# Nanobody design against a Clostridium AadA C-terminal domain protein

The target is a Clostridium protein containing an adenylyltransferase AadA C-terminal domain, and the sequence may cover only that domain. The site is mostly helical, with an adjoining loop, and mixes hydrophobic and charged side chains.

Target sequence: MYFDISNAREEIIELRMYTILNLCRVLYYLKENVICSKKEGGQWACSNLPKEYIKTVEKALNCYEKGEEANFNEKGLVNFADFIMNNIDNYFNSEVK

Starting nanobody: EVQLVESGGGLVQPGGSLRLSCTASGMLDGMTIMGWYRQAPGNQRELAATILSNGFAIYADSVKGRFTISRDKNTVYLQMNSLKPEDTAVYYCHLVIWQDSDDVYEYWGQGTQVTVSS

Here is the predicted structure of the unmutated complex.
């Protein structure tokens, strides 16, 4: 899912936070068959993902919960998205382990 | 209420091809996954392929390089090439919708039989 809201700074920031947390929800559902909120998905990710990705999720949670602006660099977002998608692949291909 | 309409199954010889399609009737609002799971007799249901609304596709290792999943709005397609007897199964269309309201809905198709036999 991807939106191009070119003229609204707060909407662009919200879209990036939204994408991060929704990817966490997808991963949580696929790994544990748990239906969760954006907050719960982010919290699960902070407890279950490698530490290099936790900072990105924590930033997204802070923005979501507090309504604060945050700067997400594009490389960090792409790296996080790539990690989640690869982890989803690994889940489906290594479910016995 | 969303309904899934599947088509494209059948009987084919080894090495043959089939194309499955599944259309979701109704409004798909939110982030979605659409895809196909399969279940052979005596086995558990397993993923064959799935695709997110942004076009990212995920395949089981057993079908990589032979199956291609694609999506056009509410319709998902599975192009199955180089079919093997091991691909014989009932294929189920699968849809999950994550709405902005934190609601999540999951739907399954009725299944379509794919039989690969000489």
């Amino acid at each position: 899912m991807y939106f191009d809201i070119s003229n609204a700074r707060e909407e662009i920031i919200e879209l990036r936070m939204y994408t991060i947390l929704n990817l966490c929800r997808v991963l949580y559902y696929l790994k544990e068959n748990v239906i969760c909120s954006k907050k719960e998905g982010g919290q699960w990710a902070c407890s279950n993902l490698p530490k290099e990705y936790i900072k990105t999720v924590e930033k997204a949670l802070n923005c979501y919960e507090k309504g604060e602006e945050a700067n997400f660099n594009e490389k960090g977002l792409v790296n996080f998205a790539d990690f989640i998608m690869n982890n989803i692949d690994n889940y489906f291909n290594s479910e016995v382990k | 209420e969303v309904q899934l309409v599947e088509s494209g199954g059948g009987l084919v010889q080894p090495g043959g091809s089939l194309r499955l399609s599944c259309t979701a009737s109704g409004m798909l609002d939110g982030m979605t996954i659409m895809g196909w799971y399969r279940q052979a007799p005596g086995n558990q249901r397993e993923l064959a392929a799935t695709i997110l609304s942004n076009g990212f596709a995920i395949y089981a290792d057993s079908v990589k390089g032979r199956f291609t999943i694609s999506r056009d709005k509410n319709t998902v397609y599975l192009q199955m090439n180089s079919l093997k007897p091991e691909d014989t199964a009932v294929y189920y269309c699968h849809l999950v919708i994550w709405q902005d309201s934190d609601d999540v809905y999951e739907y399954w198709g009725q299944g379509t039989q794919v039989t690969v036999s000489s």

Numbering runs sequentially along each chain, with no antibody scheme. All structures and outcomes are computed, and none has been confirmed by experiment.

## Trial 1: D102W

D102W, in the binder's CDR3, is expected to reduce affinity. The aspartate forms a salt bridge with target K38 and hydrogen-bonds to its backbone. Tryptophan lacks the carboxylate for this, a likely cost, though the variant cannot be placed reliably.

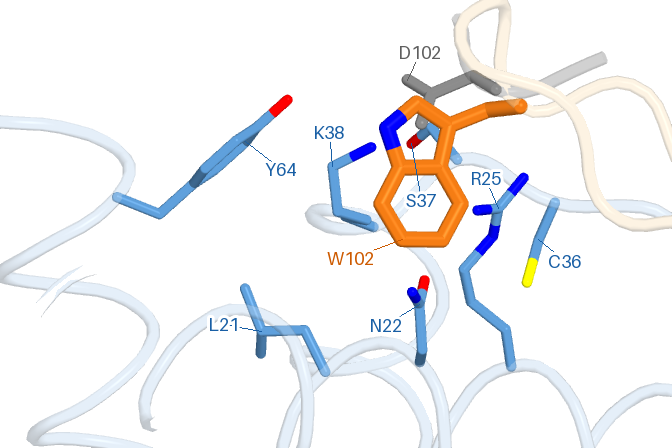
D102W laid onto the earlier pose near target R25, S37 and K38, with the old side chain gray, the new one orange and target residues blue. In every panel, a dashed line is a polar contact in that particular model; some don't hold up in repeat predictions, and the text doesn't count them.

## Trial 2: I58K

With I58K in CDR2, predicted affinity is about unchanged. Isoleucine rests against target I88 and F92, unlikely partners for a charge. The lysine variant's pose is uncertain, so this is weak evidence of tolerance, and the starting design stays.

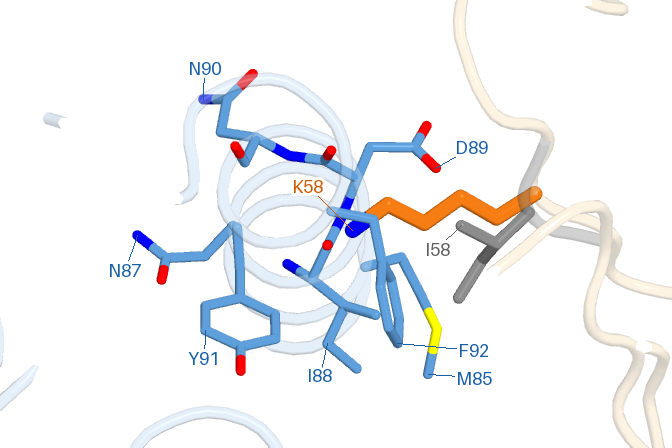
I58K laid onto the earlier pose near target I88 and F92.

## Trial 3: V96I and D100N

The modelled interaction gets stronger with V96I and D100N, both in CDR3. The longer isoleucine settles against target Y29, which valine only grazes. Asparagine keeps the backbone hydrogen bond to target K38, meets Y18 and hydrogen-bonds to N22. Binder I33 also reaches target L30. Either mutation could be responsible, and both are carried forward.

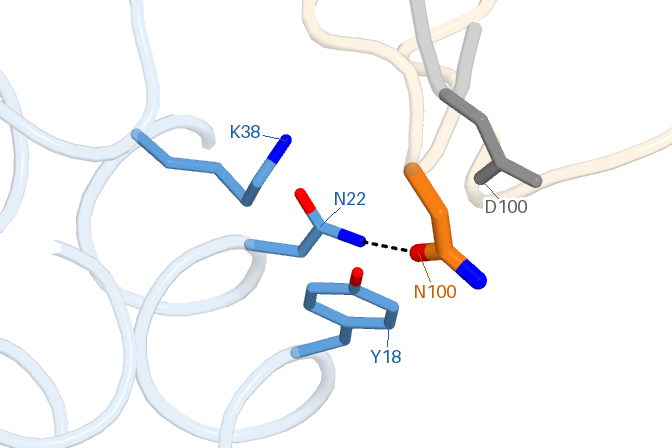
D100N with target Y18, N22 and K38.

## Trial 4: I58R

I58R is expected to reduce affinity sharply against the best design so far. Isoleucine now contacts target L30, I88 and F92, while arginine yields no dependable pose. The hydrophobic patch may suit it poorly, but charge alone does not explain why lysine seemed neutral in the earlier background.

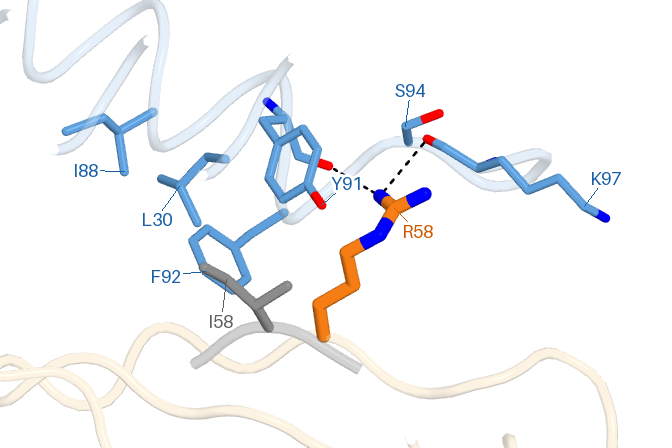
I58R with target L30, I88 and F92.

## Trial 5: F56I

F56I, in CDR2, weakens the modelled interaction. Phenylalanine lies against target I88 and D89, whereas isoleucine touches M85. Binder L47 gains target F92, but binder I33 and I58 lose target L30, and binder Y37 loses its hydrogen bond to target Y29. A branched side chain may seat the loop less well than a ring.

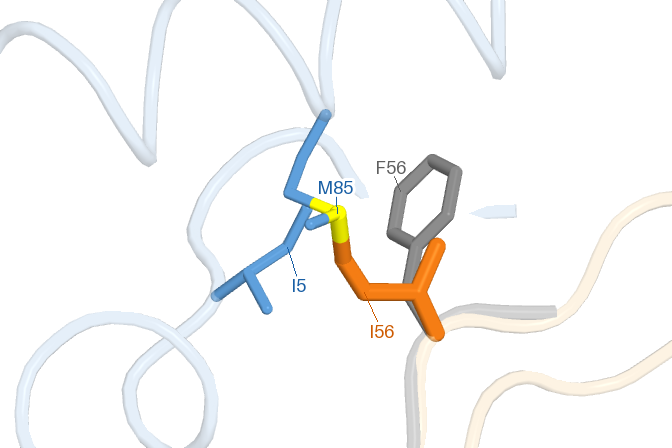
F56I near target I5 and M85, with the old binder laid onto the new pose.

## Trial 6: N100D and E106W

Together, N100D and E106W in CDR3 make the modelled interaction much weaker. The first reverts the asparagine that contacts target Y18 and N22, and the second puts a bulky ring where glutamate only brushes target I35. No reliable pose emerges, and their effects cannot be separated.

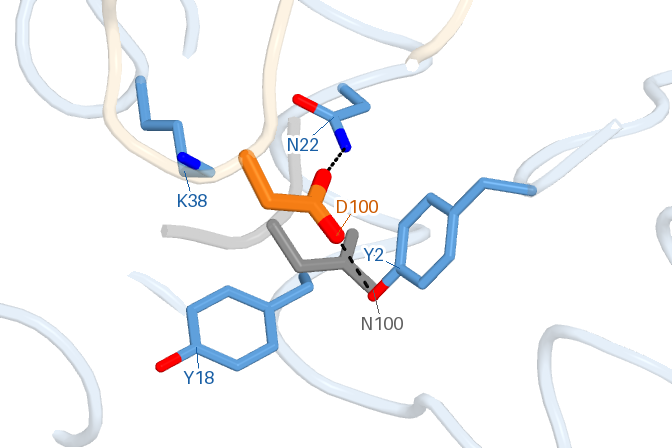
N100D with target Y18, N22 and K38.

## Trial 7: S101P and D102E

A large loss of affinity is expected from S101P with D102E. Binder S101 hardly meets target K38, but D102 engages target R25, S37, K38 and Y64. Proline restricts the backbone and glutamate moves the charge outward, so either might disturb this CDR3 segment. The variant's placement is too uncertain to tell.

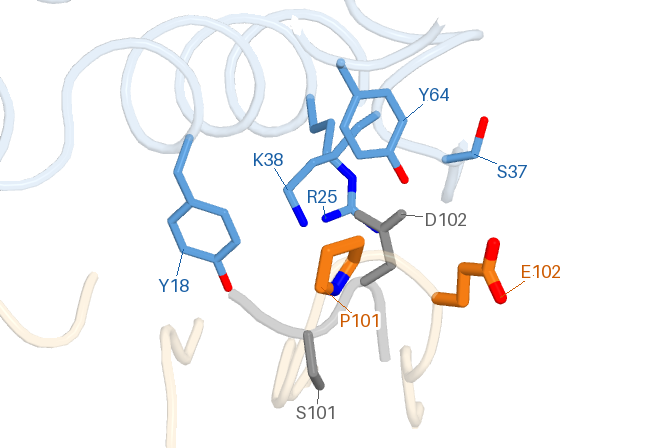
S101P and D102E with target R25, S37, K38 and Y64.

## Trial 8: F56W

The modelled interaction gets weaker with F56W. Tryptophan contacts target A81 and M85 in place of I88 and D89, suggesting that the larger ring does not fit where phenylalanine sits.

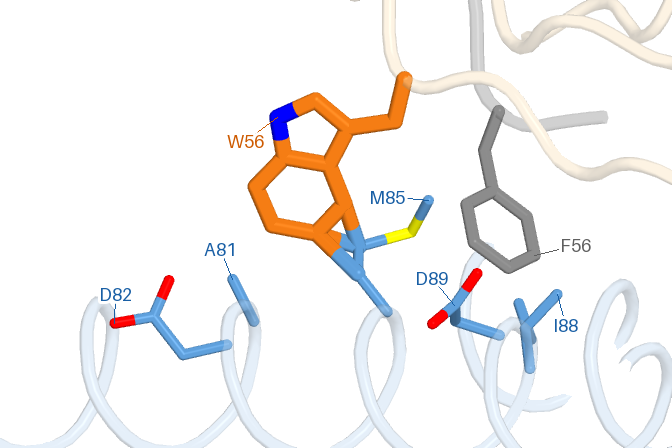
F56W with target A81, M85, I88 and D89.

## Trial 9: I33L

I33L, in CDR1, is expected to enhance affinity and is kept. Leucine retains target Y29 and L30 but gives up V26. Binder L47, I96 and E106 gain contacts with target F92, I35 and Y29 respectively, while binder Y37, I58 and N100 lose theirs with Y29, L30 and N22. Moving the side chain's branch may let the whole interface settle better.

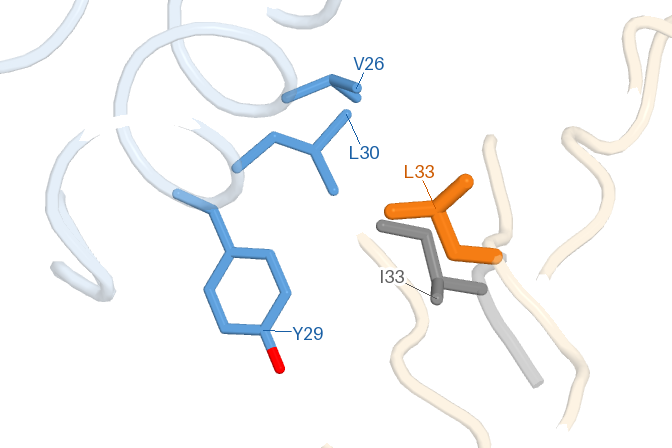
I33L with target V26, Y29 and L30.

## Trial 10: F56H

F56H strengthens the modelled interaction and joins the best design so far. Phenylalanine now touches target M85 and I88. Histidine keeps M85 and hydrogen-bonds to D89, while binder Q99 gains a backbone hydrogen bond to target N22. A compact polar ring plausibly suits this border between hydrophobic and acidic surface.

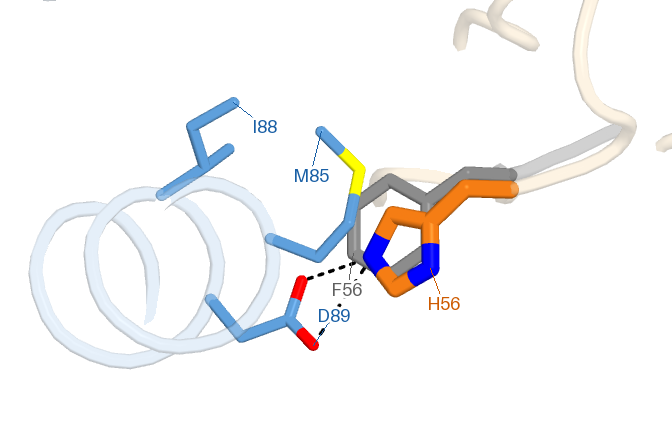
F56H with target M85, I88 and D89.

## Trial 11: L33Q and S101A

Combining L33Q and S101A is expected to reduce affinity greatly. Glutamine brings a polar group to the position facing target Y29 and L30. Alanine removes the hydroxyl from a residue that now makes backbone hydrogen bonds to target R25 and K38. With no trustworthy pose, neither mutation can be singled out.

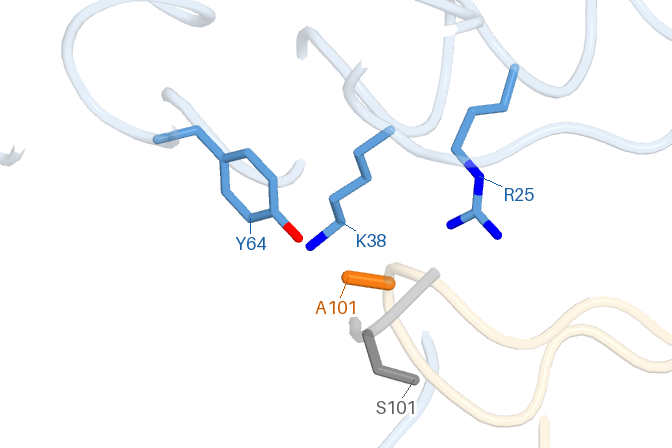
S101A with target R25, K38 and Y64.

## Trial 12: V104E

With V104E in CDR3, the modelled interaction gets weaker. Glutamate keeps valine's contact with target I35 and adds a salt bridge to R25. Other contacts reshuffle, and the losses include binder M31 with target T19 and the hydrogen bond from binder H94 to target Y29. The new charge pair may not repay placing a carboxylate against hydrophobic I35.

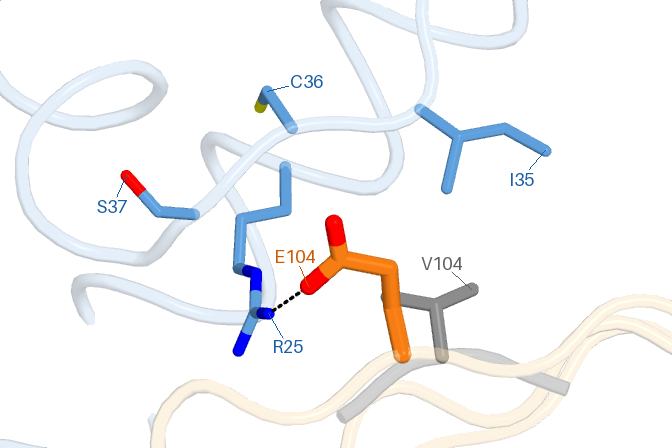
V104E with target R25, I35 and S37.

## Trial 13: H56D

H56D makes the modelled interaction far weaker. Aspartate still touches target M85 but loses the hydrogen bond to D89, which probably repels it. Among other shifts, binder Q99 and E106 lose their hydrogen bonds to target N22 and Y29.

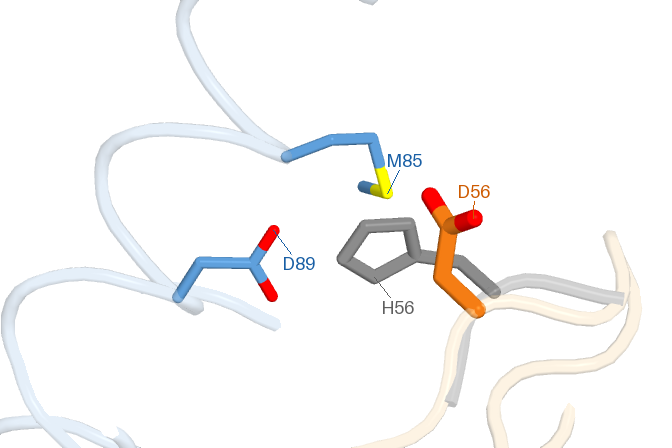
H56D with target M85 and D89.

## Trial 14: I58L

I58L is expected to reduce affinity. Leucine keeps target I88 but trades F92 for L30, and binder H94 and Q99 lose contacts with target Y29 and N22. Both side chains are hydrophobic and equal in size, so shape is the likely difference.

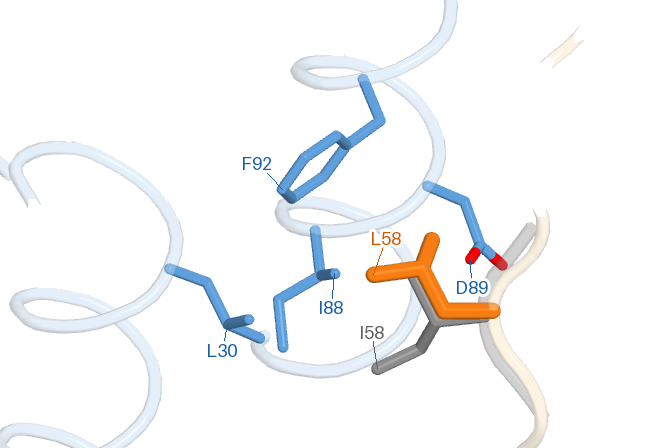
I58L with target L30, I88 and F92.

## Trial 15: S101A and D102K

Predicted affinity falls steeply with S101A and D102K. The original residues both hydrogen-bond to target R25 and K38, and lysine replaces K38's salt-bridge partner with a like charge. Repulsion is plausible, but the pose is unreliable and S101A, also present in trial 11, may contribute.

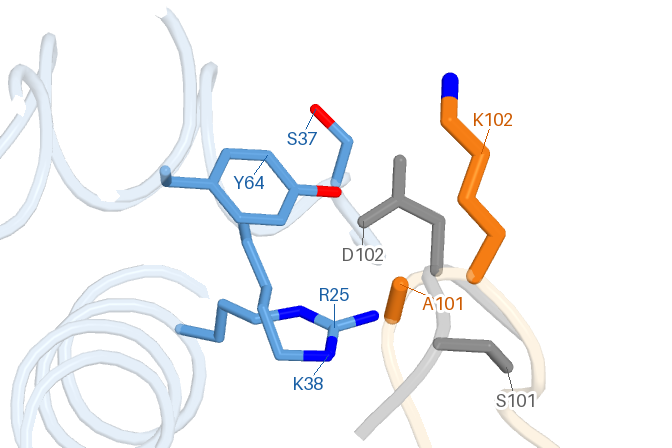
S101A and D102K with target R25, S37 and K38.

## Trial 16: W98H

The modelled interaction gets much weaker with W98H in CDR3. Tryptophan spans target R25, V26 and Y29, while histidine no longer reaches Y29. A hydrogen bond to target N22 also passes from binder Q99 to N100. The broad indole ring appears necessary to cover this stretch of helix.

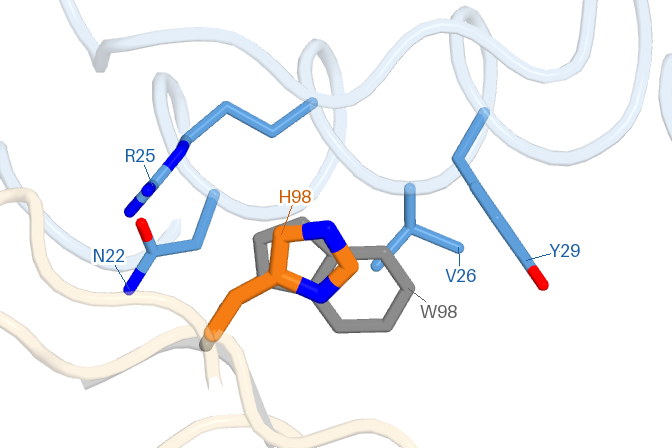
W98H with target R25, V26 and Y29.

## Trial 17: H56R

H56R is expected to reduce affinity substantially. Arginine keeps target M85 and turns histidine's hydrogen bond to D89 into a salt bridge. These contacts do not explain the loss, although a long, flexible side chain may fit less well than a compact ring.

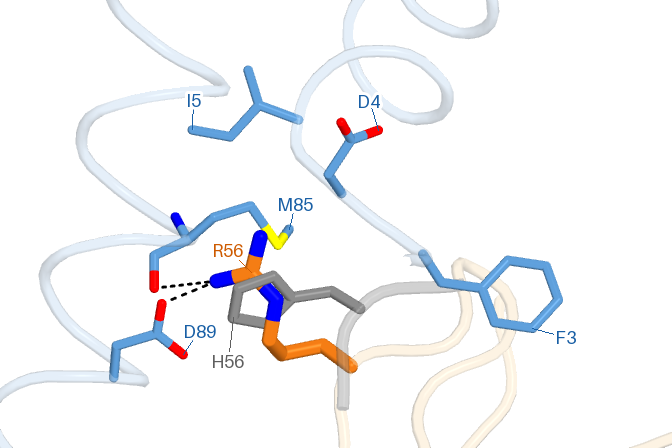
H56R with target M85 and D89.

## The final design

The best design overall, from trial 10, carries I33L, F56H, V96I and D100N. Its interface is confidently modelled, and its predicted affinity is far above that of the starting nanobody.

Final sequence: EVQLVESGGGLVQPGGSLRLSCTASGMLDGMTLMGWYRQAPGNQRELAATILSNGHAIYADSVKGRFTISRDKNTVYLQMNSLKPEDTAVYYCHLIIWQNSDDVYEYWGQGTQVTVSS

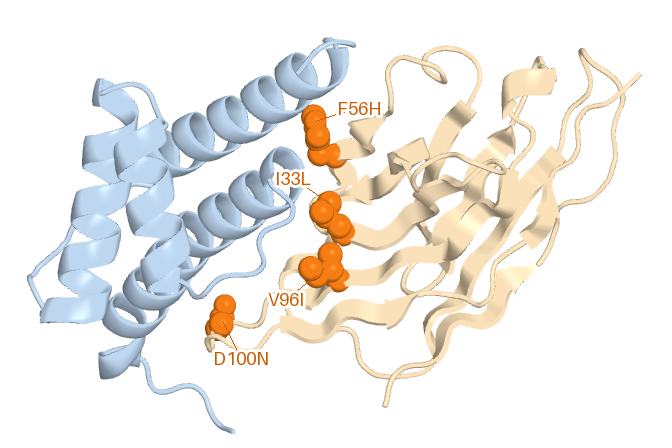
The final complex, with the target pale blue, the binder pale orange and side chains that differ from the start as orange spheres.

## What this target wants from a binder

The predictions favor hydrophobic cover for target V26, Y29 and L30. Binder W98 supplies a broad ring, and leucine does better than isoleucine at position 33. Binder M31 and I96 extend this cover, though I96's benefit is known only in combination with N100.

Around target R25 and K38, the predictions favor keeping the backbone hydrogen bonds of binder residues 99 to 102 and the salt bridge from D102. Every variant that replaces this aspartate is predicted to bind more weakly, although only D102W tests it alone. Beside target I35, valine is preferred to glutamate at binder position 104.

In CDR2, the models favor isoleucine at position 58, against target I88 and F92, and histidine at position 56, touching target M85 and hydrogen-bonding to D89. They argue against a larger ring, a branched side chain, aspartate or arginine at 56, against leucine or arginine at 58, and against shrinking W98 to histidine. An added salt bridge is not reason enough for a mutation here, since both V104E and H56R form one and lower predicted affinity.